Side-chain substitutions in a minibinder against XerD

The target was the site-specific recombinase XerD from Alphaproteobacteria, possibly a single domain of it.

Target sequence: MATLPIDRPVSPLRQRMIDDMTMRAMRSRTQHDYVRHVRAFAAFLRRSPDTATAEDVRRFQLHQREHGVGESVINGSVSALRFLFDVTLERPDLSRRPVLAHRPRSCLTY

Starting minibinder: DDDDDDDDDEDDRRRRDADDELEYYLYYILMRALREAKRNGESSAEVLRRFAEAFSAFGGDDAEVLLSWANR

A model of the two together, with the target as the first chain:
Amino acid sequence: MATLPIDRPVSPLRQRMIDDMTMRAMRSRTQHDYVRHVRAFAAFLRRSPDTATAEDVRRFQLHQREHGVGESVINGSVSALRFLFDVTLERPDLSRRPVLAHRPRSCLTY
Amino acid sequence: DDDDDDDDDEDDRRRRDADDELEYYLYYILMRALREAKRNGESSAEVLRRFAEAFSAFGGDDAEVLLSWANR
């Protein structure tokens, strides 16, 4: 029987991030969006996000831009990654690495 | 707390557009990893398993979506 270890795949990192967001009274929709963005980052890394380096963040964003990811998704990933690095991973030096697609756009977004 | 309940379909459209784009980007990441594995002679099943495991560990149910894409 090729079963997993005793527990189902547990993401201590995901649980910590969710707890951190909950303690800051973030809305559940925002928490869901952040989780989705970190999932994309984890898929890109093929490693746990807590092993990320500044170079990984740089490469991820270049990859997003090369793929033509829209500003909304890029900026959402910036918010999610800044929260992950600054609050959950306690690496504020990494939280400065994600770059917004454009500084405040001239057109409003909802 | 001010909910603009229903600024018409604009919010729904914008939300769906962003959700669609993120899903497509995840698919793009997966396809790129599969192409790399094929070039390296790695099993596609192993790549998919690791992606699904990573996704499930952090994101939940997306593992089944990834596996369904891999079977195409």
């Amino acid at each position: 029987m090729a079963t997993l270890p005793i527990d189902r795949p547990v993401s201590p990192l995901r649980q910590r991030m969710i707890d951190d967001m909950t303690m800051r009274a973030m809305r559940s929709r925002t928490q869901h969006d952040y989780v989705r963005h970190v999932r994309a980052f984890a898929a890109f890394l093929r490693r746990s996000p807590d092993t990320a380096t500044a170079e990984d963040v740089r490469r991820f964003q270049l990859h997003q831009r090369e793929h033509g990811v829209g500003e909304s998704v890029i900026n959402g990933s910036v918010s999610a990654l800044r929260f992950l690095f600054d609050v959950t991973l306690e690496r504020p030096d990494l939280s400065r690495r994600p770059v917004l697609a454009h500084r405040p756009r001239s057109c409003l977004t909802y | 707390d001010d909910d603009d309940d229903d600024d018409d379909d604009e919010d729904d459209r914008r939300r769906r557009d962003a959700d669609d784009e993120l899903e497509y980007y995840l698919y793009y990441i997966l396809m790129r990893a599969l192409r790399e594995a094929k070039r390296n002679g790695e099993s596609s099943a192993e790549v998919l398993r690791r992606f699904a495991e990573a996704f499930s560990a952090f994101g939940g149910d997306d593992a089944e979506v990834l596996l369904s894409w891999a079977n195409r």

Every structure and outcome here was computed, and none rests on a binding measurement.

The first design carried Y25H, in the binder's first helix. Tyr25 had nestled among the target's Phe60, His63, Gln64, His67 and Val69, with a hydrogen bond to His63. Honestly, the mutant looked like a step backward in the prediction. It could not be placed confidently on the target, perhaps because histidine was too small and polar to fill the tyrosine's site. The starting sequence remained the current lead.

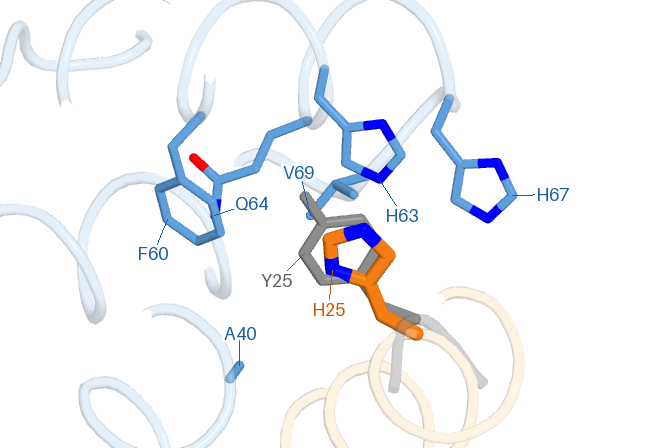
Y25H near the target's Phe60, His63, Gln64, His67 and Val69, with the old side chain gray, the new one orange and target residues blue. Here and below, any dashes link polar atoms that lie close in one sampled model; the text follows the consensus of the predictions, so the two can differ.

G60L changed a binder loop glycine that had no steady target contact. The substitution was worth a look, because it improved predicted binding, and it became the current lead. Leu60 rested against the target's Arg39, while the binder's Leu26 lost touch with the target's Ala40. Arginine has a hydrocarbon stem beneath its charged tip, and leucine probably covered some of it.

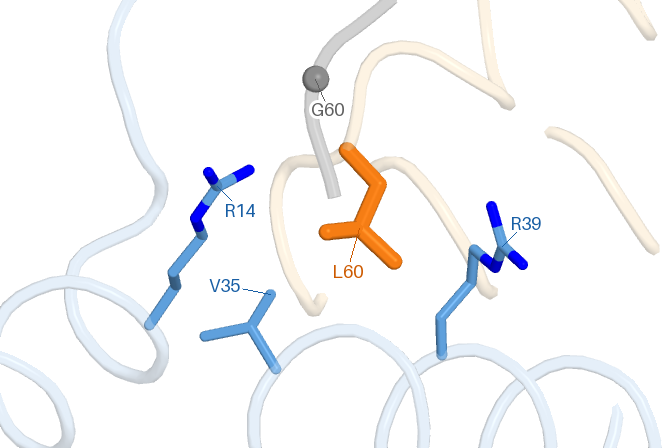
G60L beside the target's Arg14, Val35 and Arg39.

D4N removed a charge near the binder's N-terminus, where Asp4 had no consistent partner on the target. Provided D4N was present, the binder's hold was predicted to tighten, and the substitution was kept. Asn4 found no partner either, so the contacts did not explain the gain.

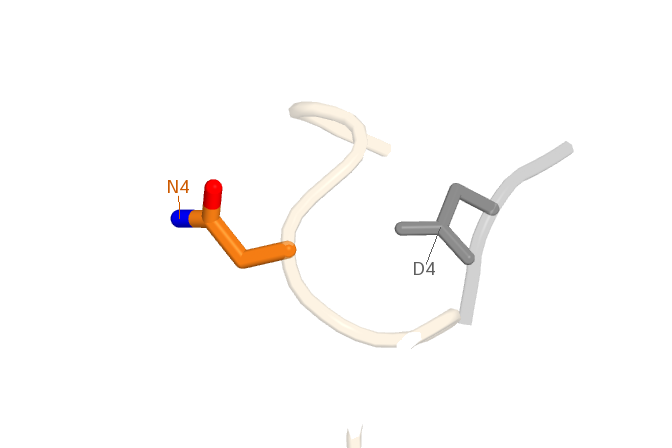
D4N, with the old binder overlaid on the new pose and no target residue close enough to draw.

F51I altered the binder's second helix, where Phe51 lay against the target's Ala43 and Arg46. This mutant looked like an improvement in the model and became the current lead. Ile51 kept both neighbors. Elsewhere, the binder's Arg32 gained a salt bridge to the target's Glu66, and its Leu22 left the target's Val73. The smaller side chain may have let the helices settle more comfortably.

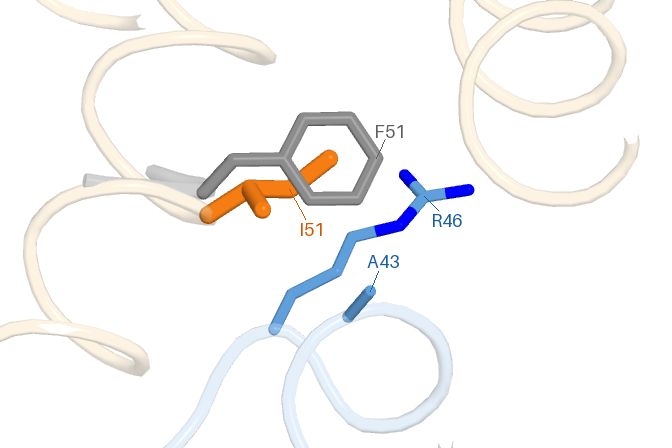
F51I against the target's Ala43 and Arg46.

Y28L/F58M replaced two binder aromatics. Tyr28 had touched the target's His63 and His67. Phe58 had sat among the target's Leu13, Arg14, Met17, Val38 and Pro49, with backbone hydrogen bonds to Ser11 and Arg14. The pair deserved attention because it severely impaired predicted binding, and it was dropped. Leu28 retained only the target's His67, and Met58 only Leu13, Val38 and Pro49. The binder's Glu23 also lost its salt bridges, and Tyr25 one contact. Losing broad rings probably hurt, though this design could not apportion the blame.

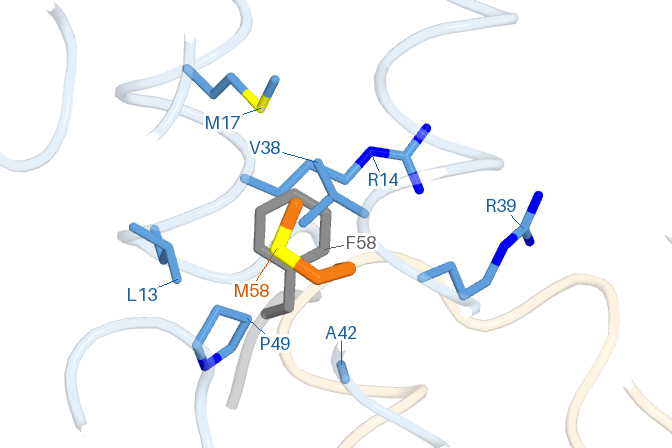
F58M among the target's Leu13, Arg14, Met17, Val38, Arg39, Ala42 and Pro49.

R50Y/D62F exchanged two charged binder residues for aromatics. Arg50 had leaned on the target's Arg46 despite their like charges, and Asp62, in the third helix, had formed a salt bridge with the target's Arg39. With both substitutions present, the hold was expected to loosen greatly, and neither was kept. No reliable pose emerged. The lost salt bridge or the added bulk could have been responsible.

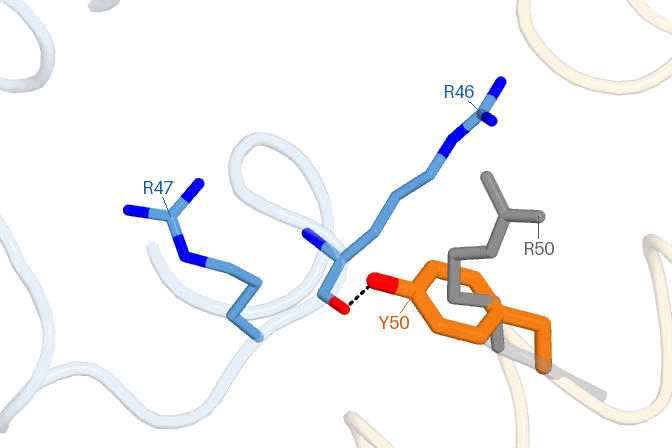
R50Y beside the target's Arg46 and Arg47.

A57E/D62E introduced two glutamates. The binder's Ala57 had touched the target's Ser48 and made a backbone hydrogen bond to Ser11, while Asp62 paired with the target's Arg39. The double mutant looked like a step forward in the prediction and became the current lead. Both glutamates preserved those interactions, although the binder's Phe58 lost the target's Met17. Extra negative charge or longer reach may have suited this arginine-rich surface, but neither substitution could be credited alone.

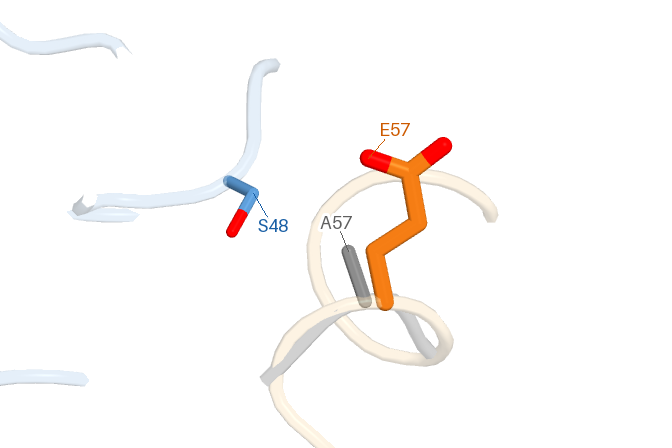
A57E next to the target's Ser48.

F58M was then made by itself. The binder's Phe58 had contacted the target's Leu13, Arg14, Val38 and Pro49, and its backbone had bonded to Ser11 and Arg14. The substitution was instructive because it sharply weakened predicted binding, and it was discarded. Met58 lost the contact with the target's Arg14 and both hydrogen bonds, and neighboring Glu57 lost its bond to the target's Ser11. The rigid ring probably filled a hydrophobic pocket and positioned the nearby backbone. This substitution alone could have accounted for the poor showing of Y28L/F58M.

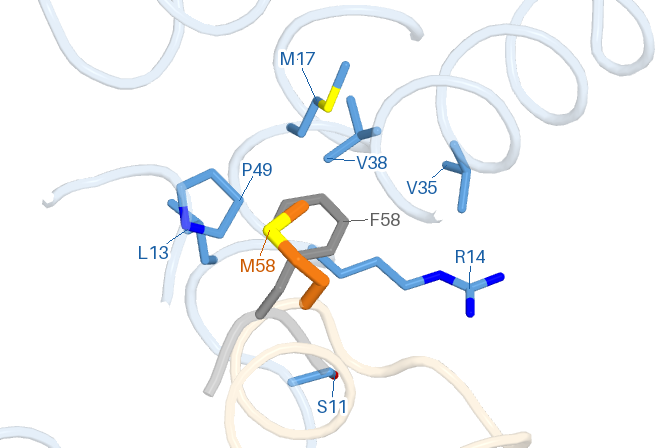
F58M among the target's Ser11, Leu13, Arg14, Met17, Val35, Val38 and Pro49.

N40E added a charge in the binder's first helix, where Asn40 made no lasting target contact. Provided it was present, the modelled hold slackened greatly, so the current lead stood. Glu40 also stayed clear of the target. The binder's Glu62 gained contact with the target's Arg39, but its Arg32 lost the salt bridge to Glu66, Arg50 left Arg46, and Phe58 lost its backbone bond to Arg14. The effect was presumably indirect, and its cause was unclear.

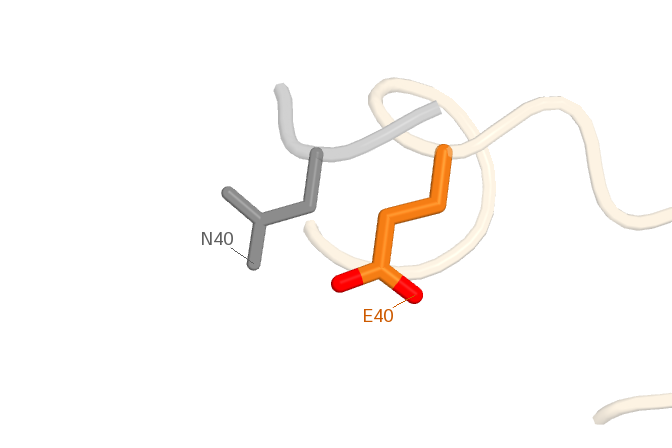
N40E, with no target residue near enough to be shown.

R14Y replaced the binder's Arg14, which had sat near the like-charged Arg105 of the target. Honestly, the mutant looked like a wash in the prediction, and it was not adopted. Tyr14 touched the target's Ser72. Trading a possible repulsion for a small contact apparently mattered little at this edge of the interface.

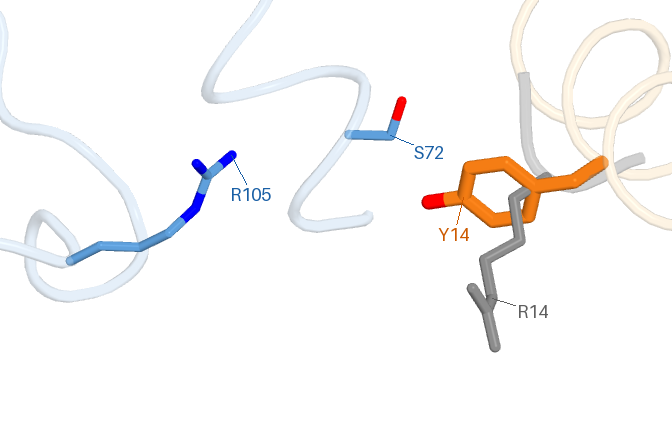
R14Y near the target's Ser72 and Arg105.

E57Y revisited the binder's Glu57, which touched the target's Ser48 and bonded through its backbone to Ser11. The change merited a look because it badly impaired predicted binding, and the glutamate stayed. Tyr57 kept both interactions. The binder's Ala54 and Phe58 gained contacts with the target's Ala42 and Met17, respectively, while its Arg50 moved off Arg46. These shifts did not clearly explain the loss, though a ring may have been too bulky where alanine and glutamate both fitted.

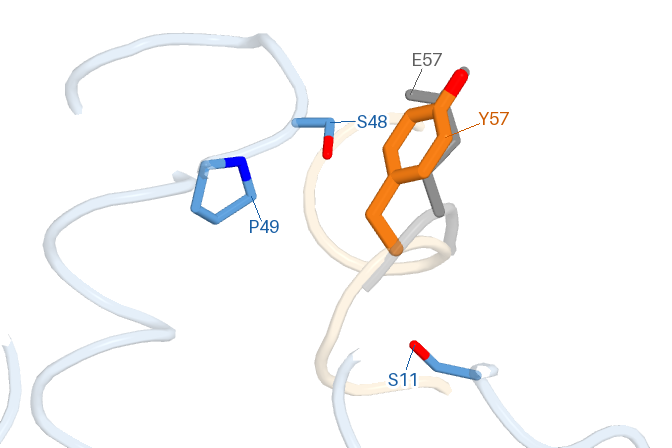
E57Y beside the target's Ser11, Ser48 and Pro49.

V47F enlarged a valine in the binder's second helix that only grazed the target's Arg46. With phenylalanine there, the hold was predicted to loosen greatly, and the design was set aside. Phe47 made no steady target contact. The binder's Leu30, Ala33 and Phe58 gained contacts, but its Arg32 lost the salt bridge to the target's Glu66 and its close fit against His63, and Arg50 left the target's Arg46. The ring may have disturbed how the binder's helices fitted together.

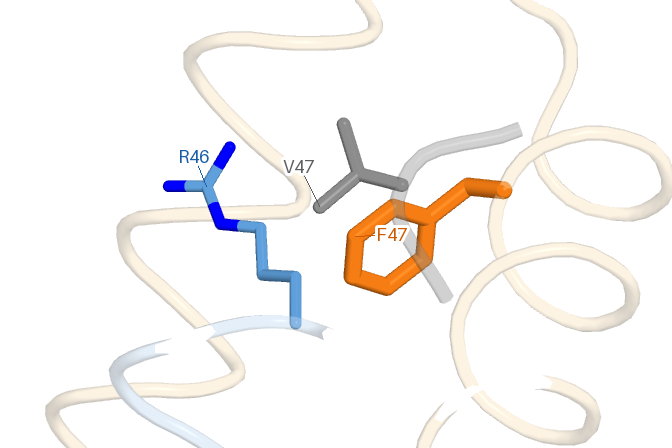
V47F near the target's Arg46.

D19A trimmed the binder's Asp19, which formed salt bridges with the target's Arg29 and Arg36, lay against Arg36 with a backbone hydrogen bond to it, and sat near the like-charged Asp33. The mutant looked like a draw in the model, leaving the current lead unchanged. Ala19 kept only the backbone bond. Exposed salt bridges often contribute little, and relief of repulsion from the target's Asp33 may have offset their loss.

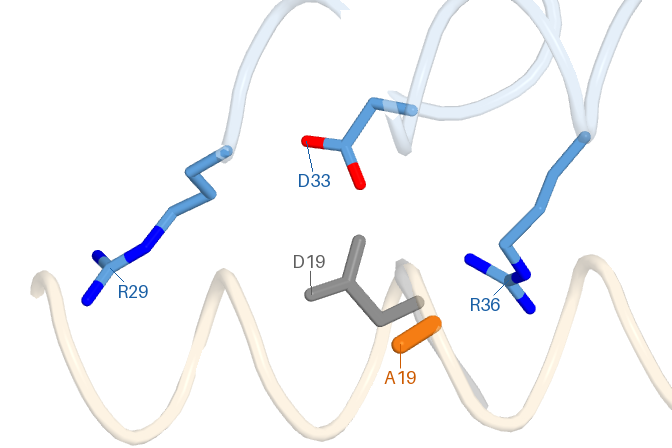
D19A beside the target's Arg29, Asp33 and Arg36.

L60M changed the binder's loop leucine that rested on the target's Arg39. It was worth examining because it greatly reduced predicted binding, and leucine was retained. Met60 reached the target's Val35 as well as Arg39, but the binder's Phe58 lost its backbone bond to the target's Ser11. Branched leucine perhaps steadied this loop better than either glycine or flexible methionine.

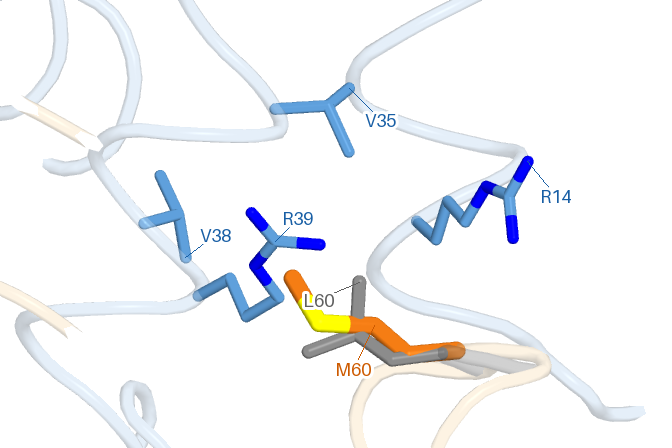
L60M near the target's Arg14, Val35, Val38 and Arg39.

D11A removed an acid early in the binder's first helix that had no regular target partner. With it present, the predicted hold stayed about the same, and it was not carried forward. Ala11 likewise made no steady contact, which fitted a peripheral position. The salt bridge from the binder's Arg32 to the target's Glu66 disappeared, suggesting that it was dispensable.

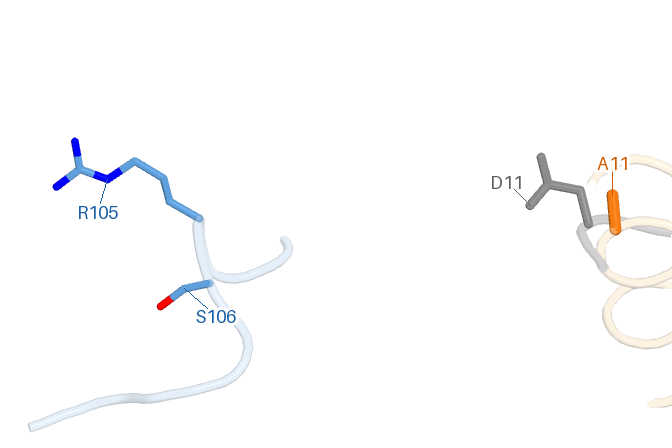
D11A near the target's Arg105 and Ser106.

R15Q/E23R changed two residues of the same binder helix. Arg15 had no steady contact, whereas Glu23 lay against the target's Arg36 and formed salt bridges with both Arg36 and Arg39. The mutant looked like a long step backward in the prediction and was dropped. Gln15 just brushed the target's Asp33, and Arg23 put positive charge beside the target's Arg36. Other contacts shifted, with the binder's Ile29 and Arg32 losing some and Ser56 and Phe58 gaining some. Charge reversal was the likelier cause, though it was not isolated.

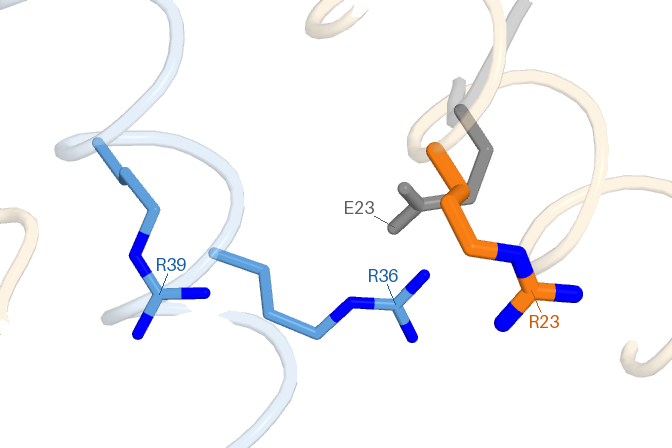
E23R facing the target's Arg36 and Arg39.

D19Y put a ring in place of the binder's Asp19, the salt-bridge partner of the target's Arg29 and Arg36. It was worth noting because it hardly moved predicted binding, and the current lead stood. Tyr19 lost the salt bridges but kept the backbone bond and contact with the target's Arg36, while the binder's Phe58 regained the target's Met17. Since alanine was also tolerated, side-chain identity seemed to matter little here.

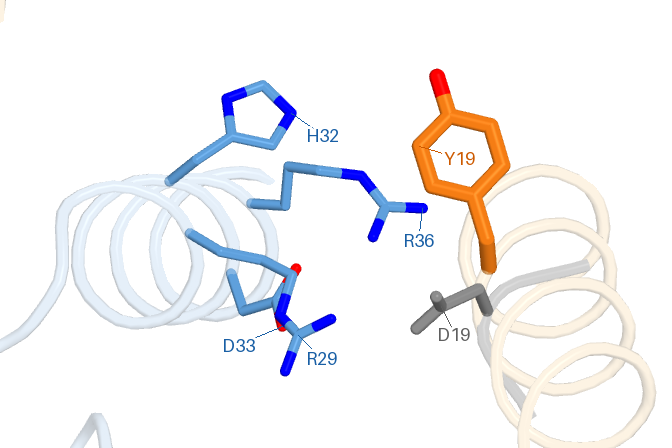
D19Y beside the target's Arg29, His32, Asp33 and Arg36.

E23W replaced the binder glutamate that bridged the target's Arg36 and Arg39. Provided tryptophan was present, the hold was expected to weaken drastically, and the substitution was rejected. The model found no trustworthy placement for this binder. Together with the arginine variant, this suggested that the site needed an acid, although tryptophan's bulk may also have hurt.

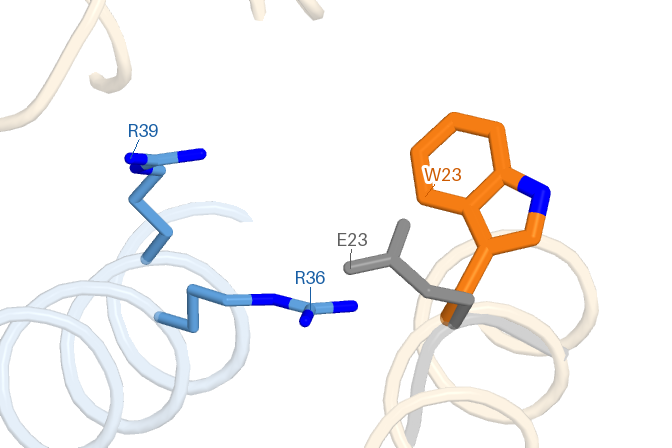
E23W facing the target's Arg36 and Arg39.

The best design overall carried D4N/F51I/A57E/G60L/D62E. It was predicted to bind far better than the starting sequence, with a confidently modelled interface.

Final minibinder: DDDNDDDDDEDDRRRRDADDELEYYLYYILMRALREAKRNGESSAEVLRRIAEAFSEFGLDEAEVLLSWANR

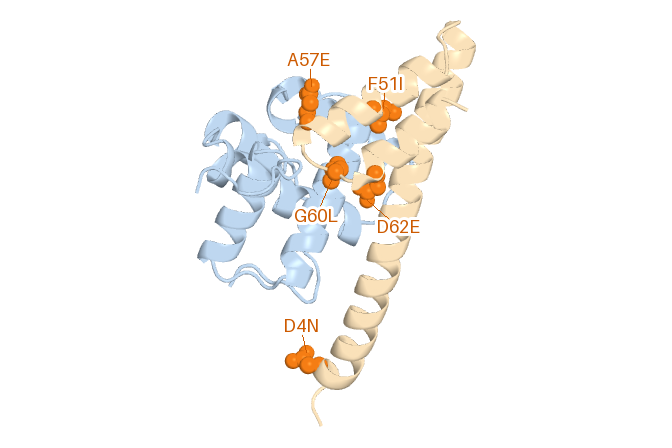
The whole final complex, with the target pale blue, the binder pale orange and side chains that differ from the start as orange spheres.

The predictions favored two aromatic anchors on the binder: Tyr25 against the target's Phe60, His63, Gln64, His67 and Val69, and Phe58 among its Leu13, Arg14, Val38 and Pro49. They also favored branched hydrophobic side chains, with binder Ile51 against the target's Ala43 and Arg46, and binder Leu60 on its Arg39. Acids suited the target's arginines, most clearly binder Glu23 between Arg36 and Arg39. Binder Glu62, also paired with Arg39, and Glu57 were favored as a pair. Asparagine was preferred to aspartate at binder position 4, for no evident reason, while positions 11, 14 and 19 tolerated the changes tried.

The predictions argued against histidine at binder position 25, methionine at 58 or 60, losing the acid at 23, large rings at 47 or 57, glutamate at 40, and the combination R50Y/D62F. Added contacts were a poor guide by themselves, since several designs gained some and were still predicted to bind much more weakly.